The target is a tyrosine-type recombinase/integrase from Mycobacteroides abscessus, possibly a single domain of it: MTDEELGRILRVRMWKRTRAMALLATLQGLRVHEIAKVKGEHFDLIARTMIVRGKGNVTKVLPLHPLVVEIAYQMPRKGHWFPSKNGGHVRRESVSHTLGQVFTRAGVQGAGHRLRHWYCTALLEAGVDLRTTQELARHASIQSTQIYTQVKNERRAEGIERLQLPIGRAPIPSLILTDGDAA

The starting design is a minibinder of 69 residues: DEIERVFKQTLTFLKYSASFFGKAAKIFAKAGGKKMSKDQLESFLYYMSLGKKAFKDFKEKFEELKKLL

Predicted structure:
Amino acid sequence: MTDEELGRILRVRMWKRTRAMALLATLQGLRVHEIAKVKGEHFDLIARTMIVRGKGNVTKVLPLHPLVVEIAYQMPRKGHWFPSKNGGHVRRESVSHTLGQVFTRAGVQGAGHRLRHWYCTALLEAGVDLRTTQELARHASIQSTQIYTQVKNERRAEGIERLQLPIGRAPIPSLILTDGDAA
Amino acid sequence: DEIERVFKQTLTFLKYSASFFGKAAKIFAKAGGKKMSKDQLESFLYYMSLGKKAFKDFKEKFEELKKLL
């Protein structure tokens, strides 16, 4: 997803809870099933972190974007951010549908997973290394890794070209051993 | 050590409150004494509300600090 497309999406007028869903995907990299389960207790505003429950009850701690801190002050300190009328939290399908409606209103093709894709790409473009980006995004998808690898490879080539050996001004050819020197 | 940690936490909430109220003040100043637009008013009230909530956190943490002193 391009920055122009994201800008169109984020300028859509939307309910407070809808904006919270969109920004959790865009700025924290949450999946729709993770968004649906968000509670006020998951946030530590002192440490500027949130917890996310992943697959297999694995808990991850993510640093908070400043705009997500703002949302956390706006949303409940205790209990579900996205309560269901029937109790508990909304279903993941409801989050997916809500974000899809925002895409439609913005005139942008696709669904809410494109917000998370932008998050991962934006981290890489901001200079966050690939391993850290994968940890923040909690990736297991080979396809997502391949996309990030393509962006990263262009930067790798530029980085390699900038390496300088700490050998002063000695020319590399003069440092190469001849057959008479090697065993 | 615990006193310093709780004091830094107290300051963290005060900084949040000041930042939010500062954003509200900028919106108010941008209106220049004129009636705020609907969007300006909504943003102003949003940041005023966040500033108040963060200030409540500051006061609660300051009470915790006082018990340690």
């Amino acid at each position: 997803m391009t920055d122009e497309e994201l800008g169109r999406i984020l300028r859509v007028r939307m309910w407070k809870r809808t904006r919270a869903m969109a920004l959790l995907a865009t700025l924290q990299g949450l999946r729709v099933h993770e968004i649906a389960k968000v509670k006020g207790e998951h946030f530590d505003l002192i440490a500027r972190t949130m917890i996310v429950r992943g697959k297999g009850n694995v808990t991850k701690v993510l640093p908070l974007h400043p705009l997500v801190v703002e949302i956390a002050y706006q949303m409940p300190r205790k209990g579900h951010w996205f309560p269901s009328k029937n109790g508990g939290h909304v279903r993941r399908e409801s989050v997916s549908h809500t974000l899809g409606q925002v895409f439609t209103r913005a005139g942008v093709q696709g669904a809410g997973h494109r917000l998370r894709h932008w998050y991962c790409t934006a981290l890489l473009e901001a200079g966050v290394d690939l391993r850290t980006t994968q940890e923040l995004a909690r990736h297991a998808s080979i396809q997502s890794t391949q996309i990030y690898t393509q962006v990263k490879n262009e930067r790798r080539a530029e980085g390699i070209e900038r390496l300088q050996l700490p050998i002063g001004r000695a020319p590399i050819p003069s440092l190469i051993l001849t057959d008479g020197d090697a065993a | 050590d615990e006193i310093e940690r709780v004091f830094k936490q107290t300051l963290t909430f005060l900084k949040y409150s000041a930042s939010f109220f500062g954003k509200a003040a900028k919106i108010f100043a941008k209106a220049g004494g004129k009636k705020m637009s609907k969007d300006q008013l909504e943003s102003f009230l949003y940041y005023m509300s966040l500033g108040k909530k963060a200030f409540k956190d500051f006061k609660e943490k300051f009470e915790e600090l006082k018990k340690l002193l």

The site on the target combines Val69, Glu70, Tyr73 and Gln74, which lie in helices, with the loop residues Arg13, Leu45, Ile46, Arg48 and Arg77. The binder faces it with its first and second helices. Every structure and binding effect described here is a computational prediction, and none has been measured. Each variant is built on the best design so far, called the parent, and compared with it.

Q: The first variant is Gln9His/Leu50Tyr/Lys61Arg. The binder's Gln9, in the first helix, rests on the target's Ile46. In the second helix, Leu50 lies against the target's Glu70, Tyr73 and Gln74, while Lys61 has no stable partner. How does this variant fare against the parent?

A: It is predicted to fare far worse, and the starting design remains the parent. No reliable bound arrangement emerges. A tyrosine ring may be too bulky for the space that leucine fills, but with three changes made together, none can be singled out.

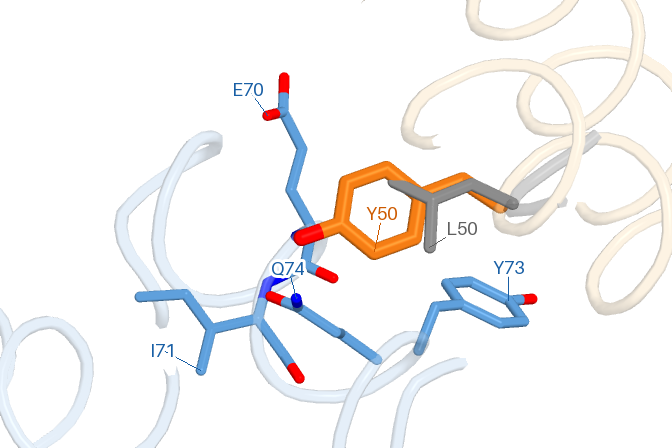
Leu50Tyr is overlaid on the parent's pose near the target's Glu70, Tyr73 and Gln74, with the old side chain gray, the new one orange and target residues blue. In every panel, a dashed line is a polar contact in that particular model; a bond that most other predictions lack is treated as absent in the text.

Q: The binder's Lys15 sits in the first helix and makes no lasting contact with the target. Does Lys15Asn confer improved recognition?

A: Yes, predicted recognition improves, and this variant becomes the parent. Asn15 has no lasting contact either, so the contacts do not explain the gain. Removing a positive charge could act indirectly, but that is conjecture.

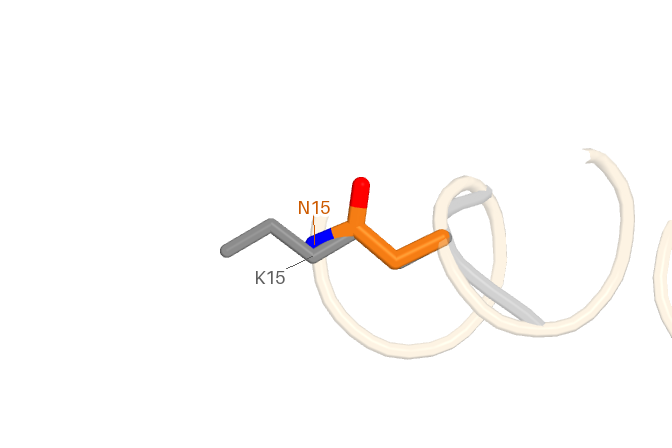
Lys15Asn is shown with the old binder laid onto the new pose and no target residue close enough to draw.

Q: Return to the binder's Gln9, which rests on the target's Ile46. Is Gln9Glu favourable or unfavourable for binding?

A: Neither; it looks neutral in the prediction, and the parent stays. Glu9 leans on the same isoleucine, and the binder's Thr12 now packs there too. Glutamine and glutamate are nearly alike in shape, which may matter more to this nonpolar neighbour than the charge at the tip.

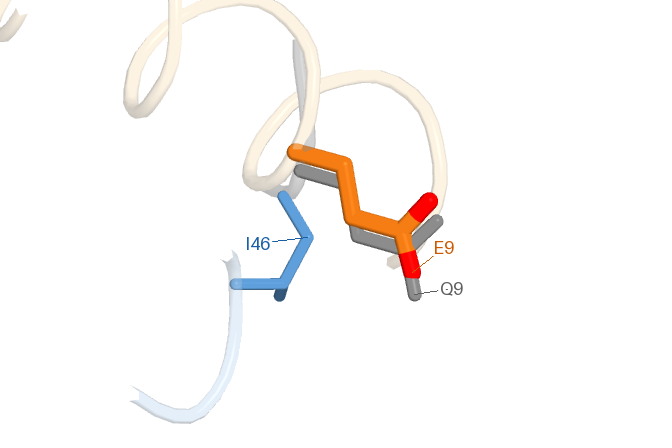
Gln9Glu is shown beside the target's Ile46.

Q: One turn along the first helix, the binder's Thr12 only grazes the target's Leu45 and Ile46. Does Thr12Val favour or disfavour binding?

A: It is predicted to favour binding, so Val12 joins Asn15 in the parent. Valine brushes the same residues just as lightly, and a salt bridge that the previous parent made between its Asp39 and the target's Arg13 disappears. The contacts therefore offer little explanation. Exchanging a hydroxyl for a methyl group plausibly suits the edge of a hydrophobic patch.

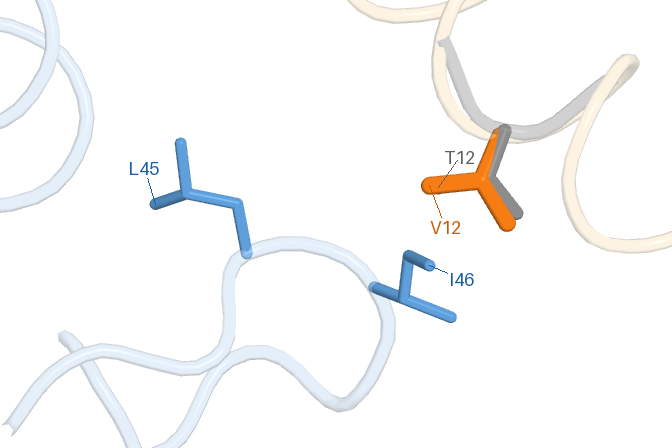
Thr12Val is shown next to the target's Leu45 and Ile46.

Q: Now take Tyr47Asp/Asp57Glu/Lys61Leu, all in the binder's second helix. Tyr47 packs against the target's Glu70 and hydrogen-bonds to it. Asp57 forms a hydrogen bond with the target's Tyr73 and a salt bridge with Arg77, and in this parent Lys61 just skims Ile46. Would ordering this variant give us a better binder?

A: No, the prediction is a far worse binder, and the parent is kept. The variant finds no convincing position on the target. Asp47 might be repelled by Glu70, and the longer Glu57 might overshoot the partners of the aspartate, but their effects cannot be separated from each other or from that of Leu61.

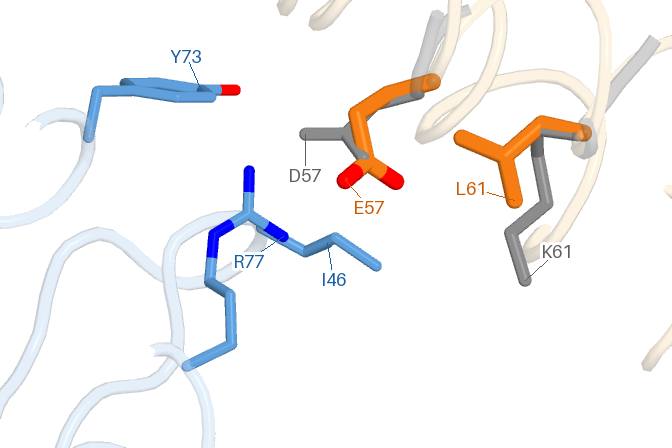
Asp57Glu and Lys61Leu are overlaid on the parent's pose with the target's Ile46, Tyr73 and Arg77.

Q: Suppose only the binder's Tyr47 changes, the residue that both packs on and hydrogen-bonds to the target's Glu70. How does Tyr47Asn alter binding?

A: It erodes predicted binding, and Tyr47 stays. Asn47 makes no steady contact with the target. An amide can donate a hydrogen bond, but asparagine is probably too short to reach Glu70, and it lacks a ring to lay against it. The aspartate tried earlier has the same limited reach.

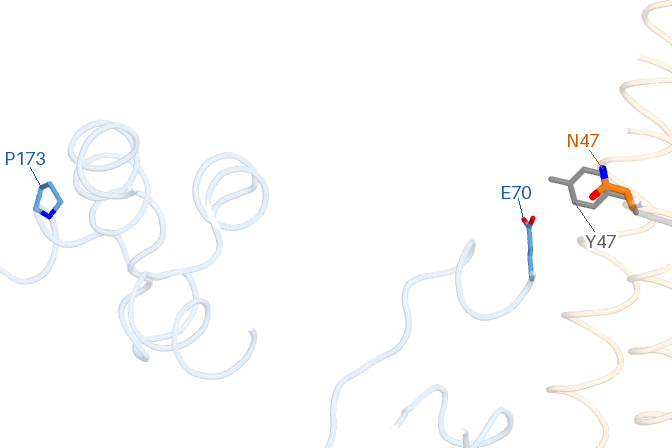
Tyr47Asn is shown with the target's Glu70 and Pro173.

Q: Next comes Val12Pro/Leu50Met/Asp57Leu. The binder's Val12 lightly touches the target's Leu45 and Ile46, Leu50 now rests on Glu70 and Tyr73, and Asp57 bonds to Tyr73 and Arg77. How does this variant compare with the parent?

A: It fares far worse in the prediction and is set aside, with no trustworthy complex to inspect. Proline tends to disrupt a helix, and leucine can make neither the hydrogen bond nor the salt bridge of an aspartate. Both are reasonable suspects, though this variant alone cannot divide the blame among its changes.

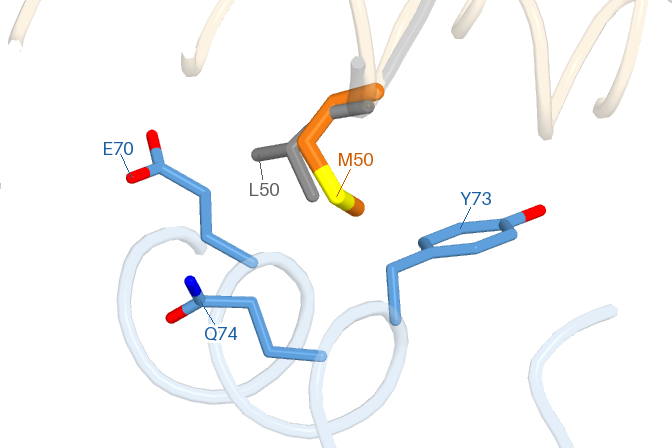
Leu50Met is overlaid on the parent's pose beside the target's Glu70, Tyr73 and Gln74.

Q: Gln9Glu comes up again, this time in a parent carrying Val12. The binder's Gln9 still lies on the target's Ile46. Does recognition improve?

A: No; predicted recognition is essentially unaffected, and Gln9 is retained. Glu9 again keeps the contact with Ile46. The same result in two backgrounds suggests that this position accepts an amide or an acid of this length equally well.

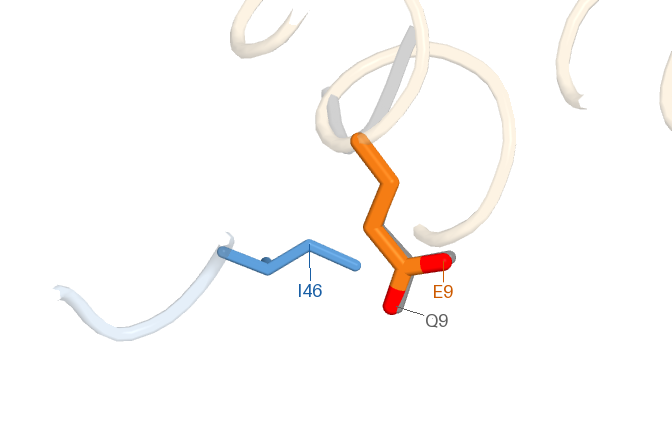
Gln9Glu is shown against the target's Ile46.

Q: Consider Leu50Met by itself. The binder's Leu50 sits against the target's Glu70 and Tyr73. Is the change favourable or unfavourable?

A: It is computed to be strongly unfavourable, so the parent keeps its leucine. Met50 touches the same target residues, but the binder's Tyr46 loses its hydrogen bond to Glu70. Leucine's compact, branched shape may set a spacing that the longer, more flexible methionine does not preserve. This change could by itself account for the poor showing of Val12Pro/Leu50Met/Asp57Leu, though that does not clear the other two.

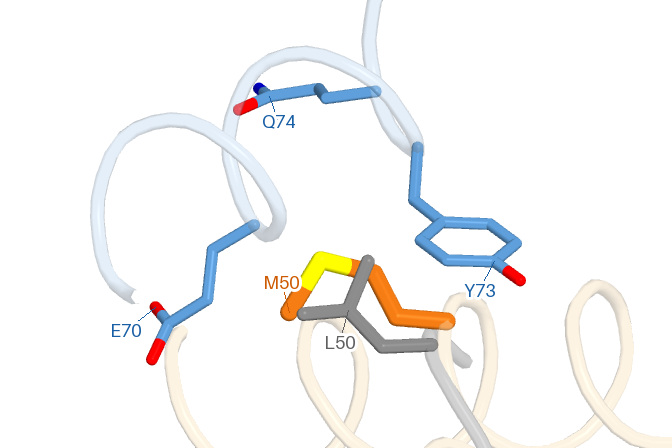
Leu50Met is shown among the target's Glu70, Tyr73 and Gln74.

Q: In the first helix, the binder's Tyr16 hydrogen-bonds to the backbone of the target's Leu45 and nestles against Leu45, Arg48, Val69 and Tyr73. Does Tyr16His favour or disfavour binding?

A: It is expected to disfavour binding and is not carried forward. His16 packs on and hydrogen-bonds to Tyr73, but the other contacts of the tyrosine are gone. The binder's Lys53 also loses its hydrogen bond to the backbone of Tyr73, and Asp57 loses its own bond to that residue. The smaller ring apparently cannot span the gap between the target's loop and helix, and its new bond may unsettle the neighbouring ones.

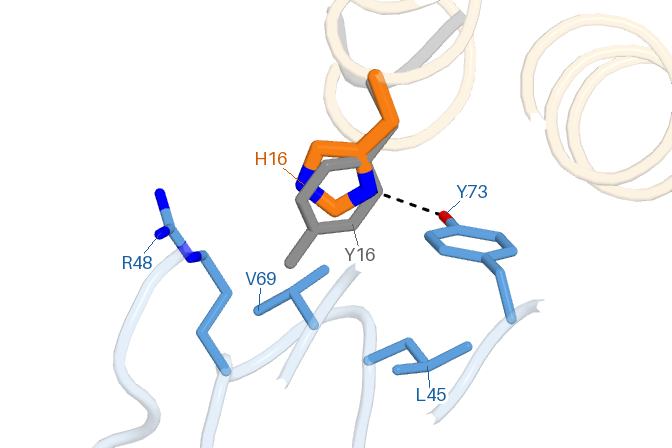
Tyr16His is shown with the target's Leu45, Arg48, Val69 and Tyr73.

Q: Take Phe20Gln/Tyr46Arg/Ala54Val. The binder's Phe20, in the first helix, covers the target's Glu70 and Tyr73. In the second helix, Tyr46 hydrogen-bonds to Glu70 and leans on Gln74, while Ala54 meets Tyr73. Would ordering this give us a better binder than we have?

A: No, it is modelled as a far worse one, and the parent stands. No dependable docking is found. The variant removes two aromatic rings and enlarges a small side chain that lies against Tyr73, so lost packing and crowding are both possible. Arginine could in principle pair with Glu70, but any such benefit does not rescue the combination.

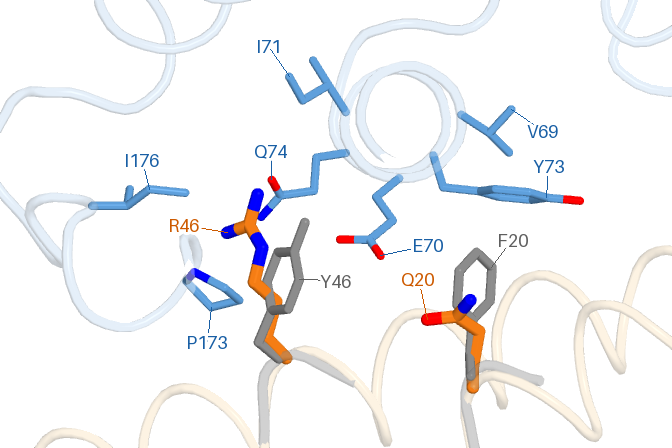
Tyr46Arg and Phe20Gln are overlaid on the parent's pose near the target's Val69, Glu70, Tyr73 and Gln74.

Q: The binder's Phe13, in the first helix, packs against the target's Ile46. What does Phe13Ser do to binding?

A: It erodes predicted binding severely, and Phe13 stays. The variant has no well-defined placement on the target. A small polar serine presumably leaves Ile46 poorly covered, and the ring may also help hold the binder's own helices together. A residue with a modest set of contacts can evidently matter a great deal.

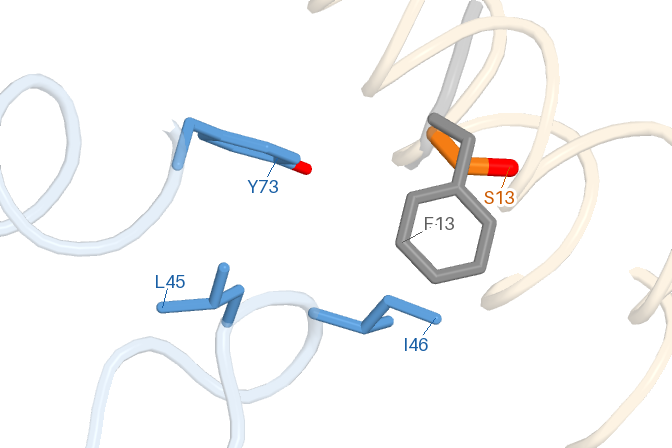
Phe13Ser is shown with the target's Leu45, Ile46 and Tyr73.

Q: Now consider Phe20Trp/Glu42Thr/Lys52Ser. The binder's Phe20 lies on the target's Glu70 and Tyr73, Glu42 makes glancing contact with Arg13, and Lys52 has no regular partner. How does this variant fare?

A: It is predicted to fare better, and all three changes pass into the new parent. Trp20 keeps Glu70 and Tyr73 and extends to Val69, while neither Thr42 nor Ser52 holds on to the target. The gain comes even though the binder's Tyr47 loses its hydrogen bond to Glu70. A broader ring covering more nonpolar surface is an attractive explanation, but Phe20Trp is not tested alone, so the credit belongs to the set.

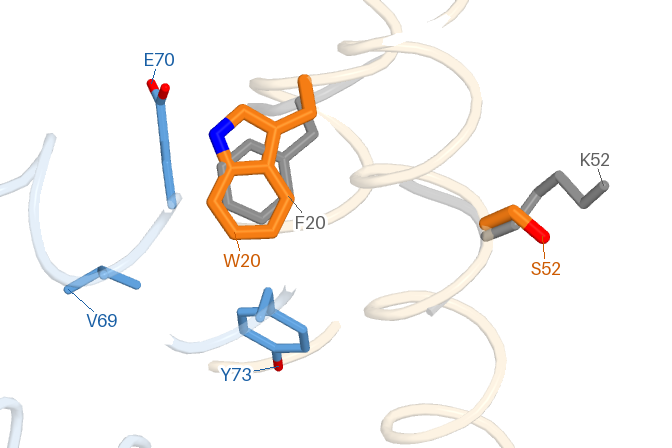
Phe20Trp and Lys52Ser are shown with the target's Val69, Glu70 and Tyr73.

Q: In this parent, the binder's Leu50, within the second helix, packs on the target's Glu70. Does Leu50Pro confer improved recognition?

A: No, computed recognition worsens sharply, and the change is dropped. The binder shifts on the target, Pro50 lands against Tyr73, and the salt bridge between the binder's Lys23 and the target's Glu70 breaks. Proline lacks the backbone hydrogen a helix needs and probably distorts this one. Taken with the methionine and tyrosine variants, the result suggests that position 50 is particular about shape.

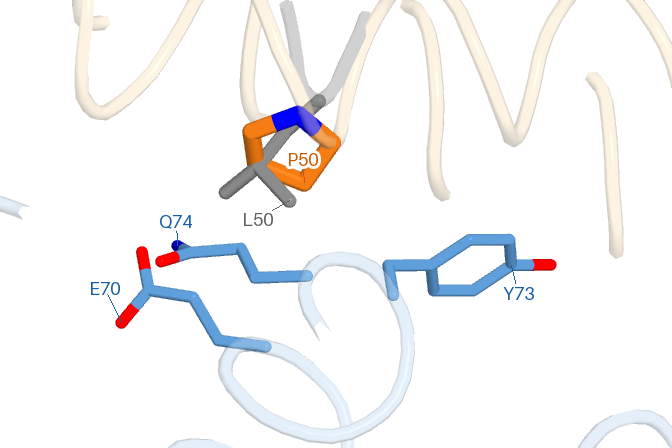
Leu50Pro is shown with the old binder laid onto the new pose, beside the target's Glu70, Tyr73 and Gln74.

Q: The binder's Tyr46 now hydrogen-bonds to the target's Glu70 and Gln74 and also packs on Gln74. Is Tyr46Trp favourable or unfavourable?

A: Neither; the prediction is about level, and the parent is unchanged. Trp46 keeps a hydrogen bond to Glu70 and spreads over the target's Lys16, Glu70, Ile71, Gln74, Pro173 and Ile176. The binder's Tyr47 regains its bond to Glu70, and Ser49 forms one with Gln74, which position 46 no longer bonds to. The contacts do not explain why this wider footprint brings no gain. Either ring seems to serve, perhaps because each can donate a hydrogen bond to Glu70.

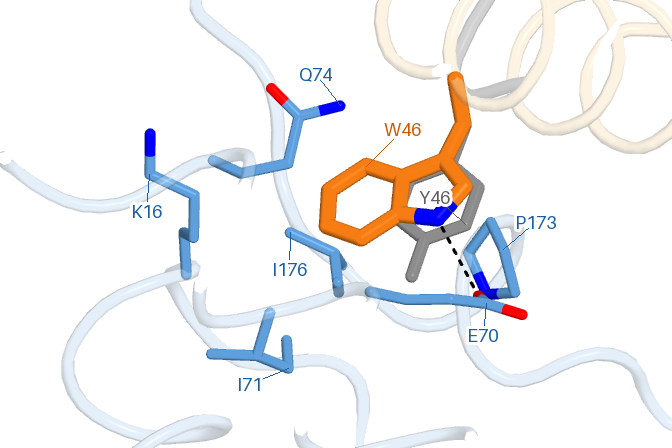
Tyr46Trp is shown with the old binder laid onto the new pose, among the target's Lys16, Glu70, Ile71, Gln74, Pro173 and Ile176.

The best design overall carries Thr12Val/Lys15Asn/Phe20Trp/Glu42Thr/Lys52Ser. It is predicted to bind far better than the starting design, and its interface is modelled with confidence.

Its sequence is: DEIERVFKQTLVFLNYSASWFGKAAKIFAKAGGKKMSKDQLTSFLYYMSLGSKAFKDFKEKFEELKKLL

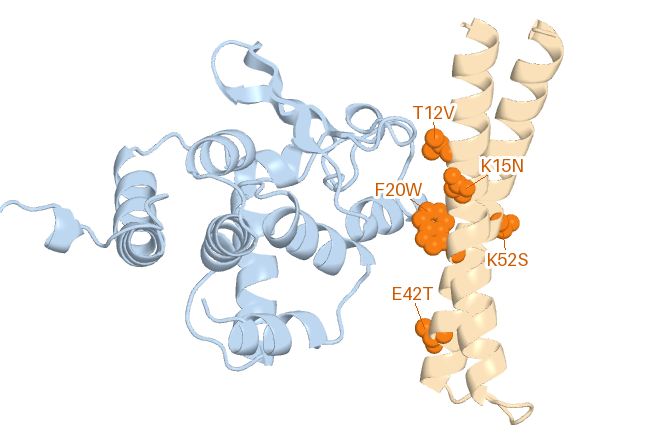
The whole final complex is shown with the target pale blue, the binder pale orange and the side chains that differ from the start as orange spheres.

What this target wants, as far as the predictions go, is aromatic and hydrophobic packing bordered by well-placed polar groups. On the binder's first helix they favour phenylalanine at 13 against the target's Ile46, and tyrosine at 16 reaching from the backbone of Leu45 across to Tyr73. Position 20 appears to suit a large aromatic ring over Val69, Glu70 and Tyr73, with tryptophan arriving as part of an improved set. At the margins, valine is preferred to threonine at 12 and asparagine to lysine at 15, while 9 takes glutamine or glutamate.

On the second helix the predictions favour leucine at 50, tyrosine or tryptophan at 46 to bond with the target's Glu70, and tyrosine over asparagine at 47. The best design also retains Lys23 paired with Glu70, Lys53 and Ala54 against Tyr73, and Asp57 linking Tyr73 and Arg77, although none of these is changed on its own. The predictions argue against smaller polar residues in place of the rings at 13, 16 and 47, against proline within these helices, and against even the seemingly mild exchange of Leu50 for methionine.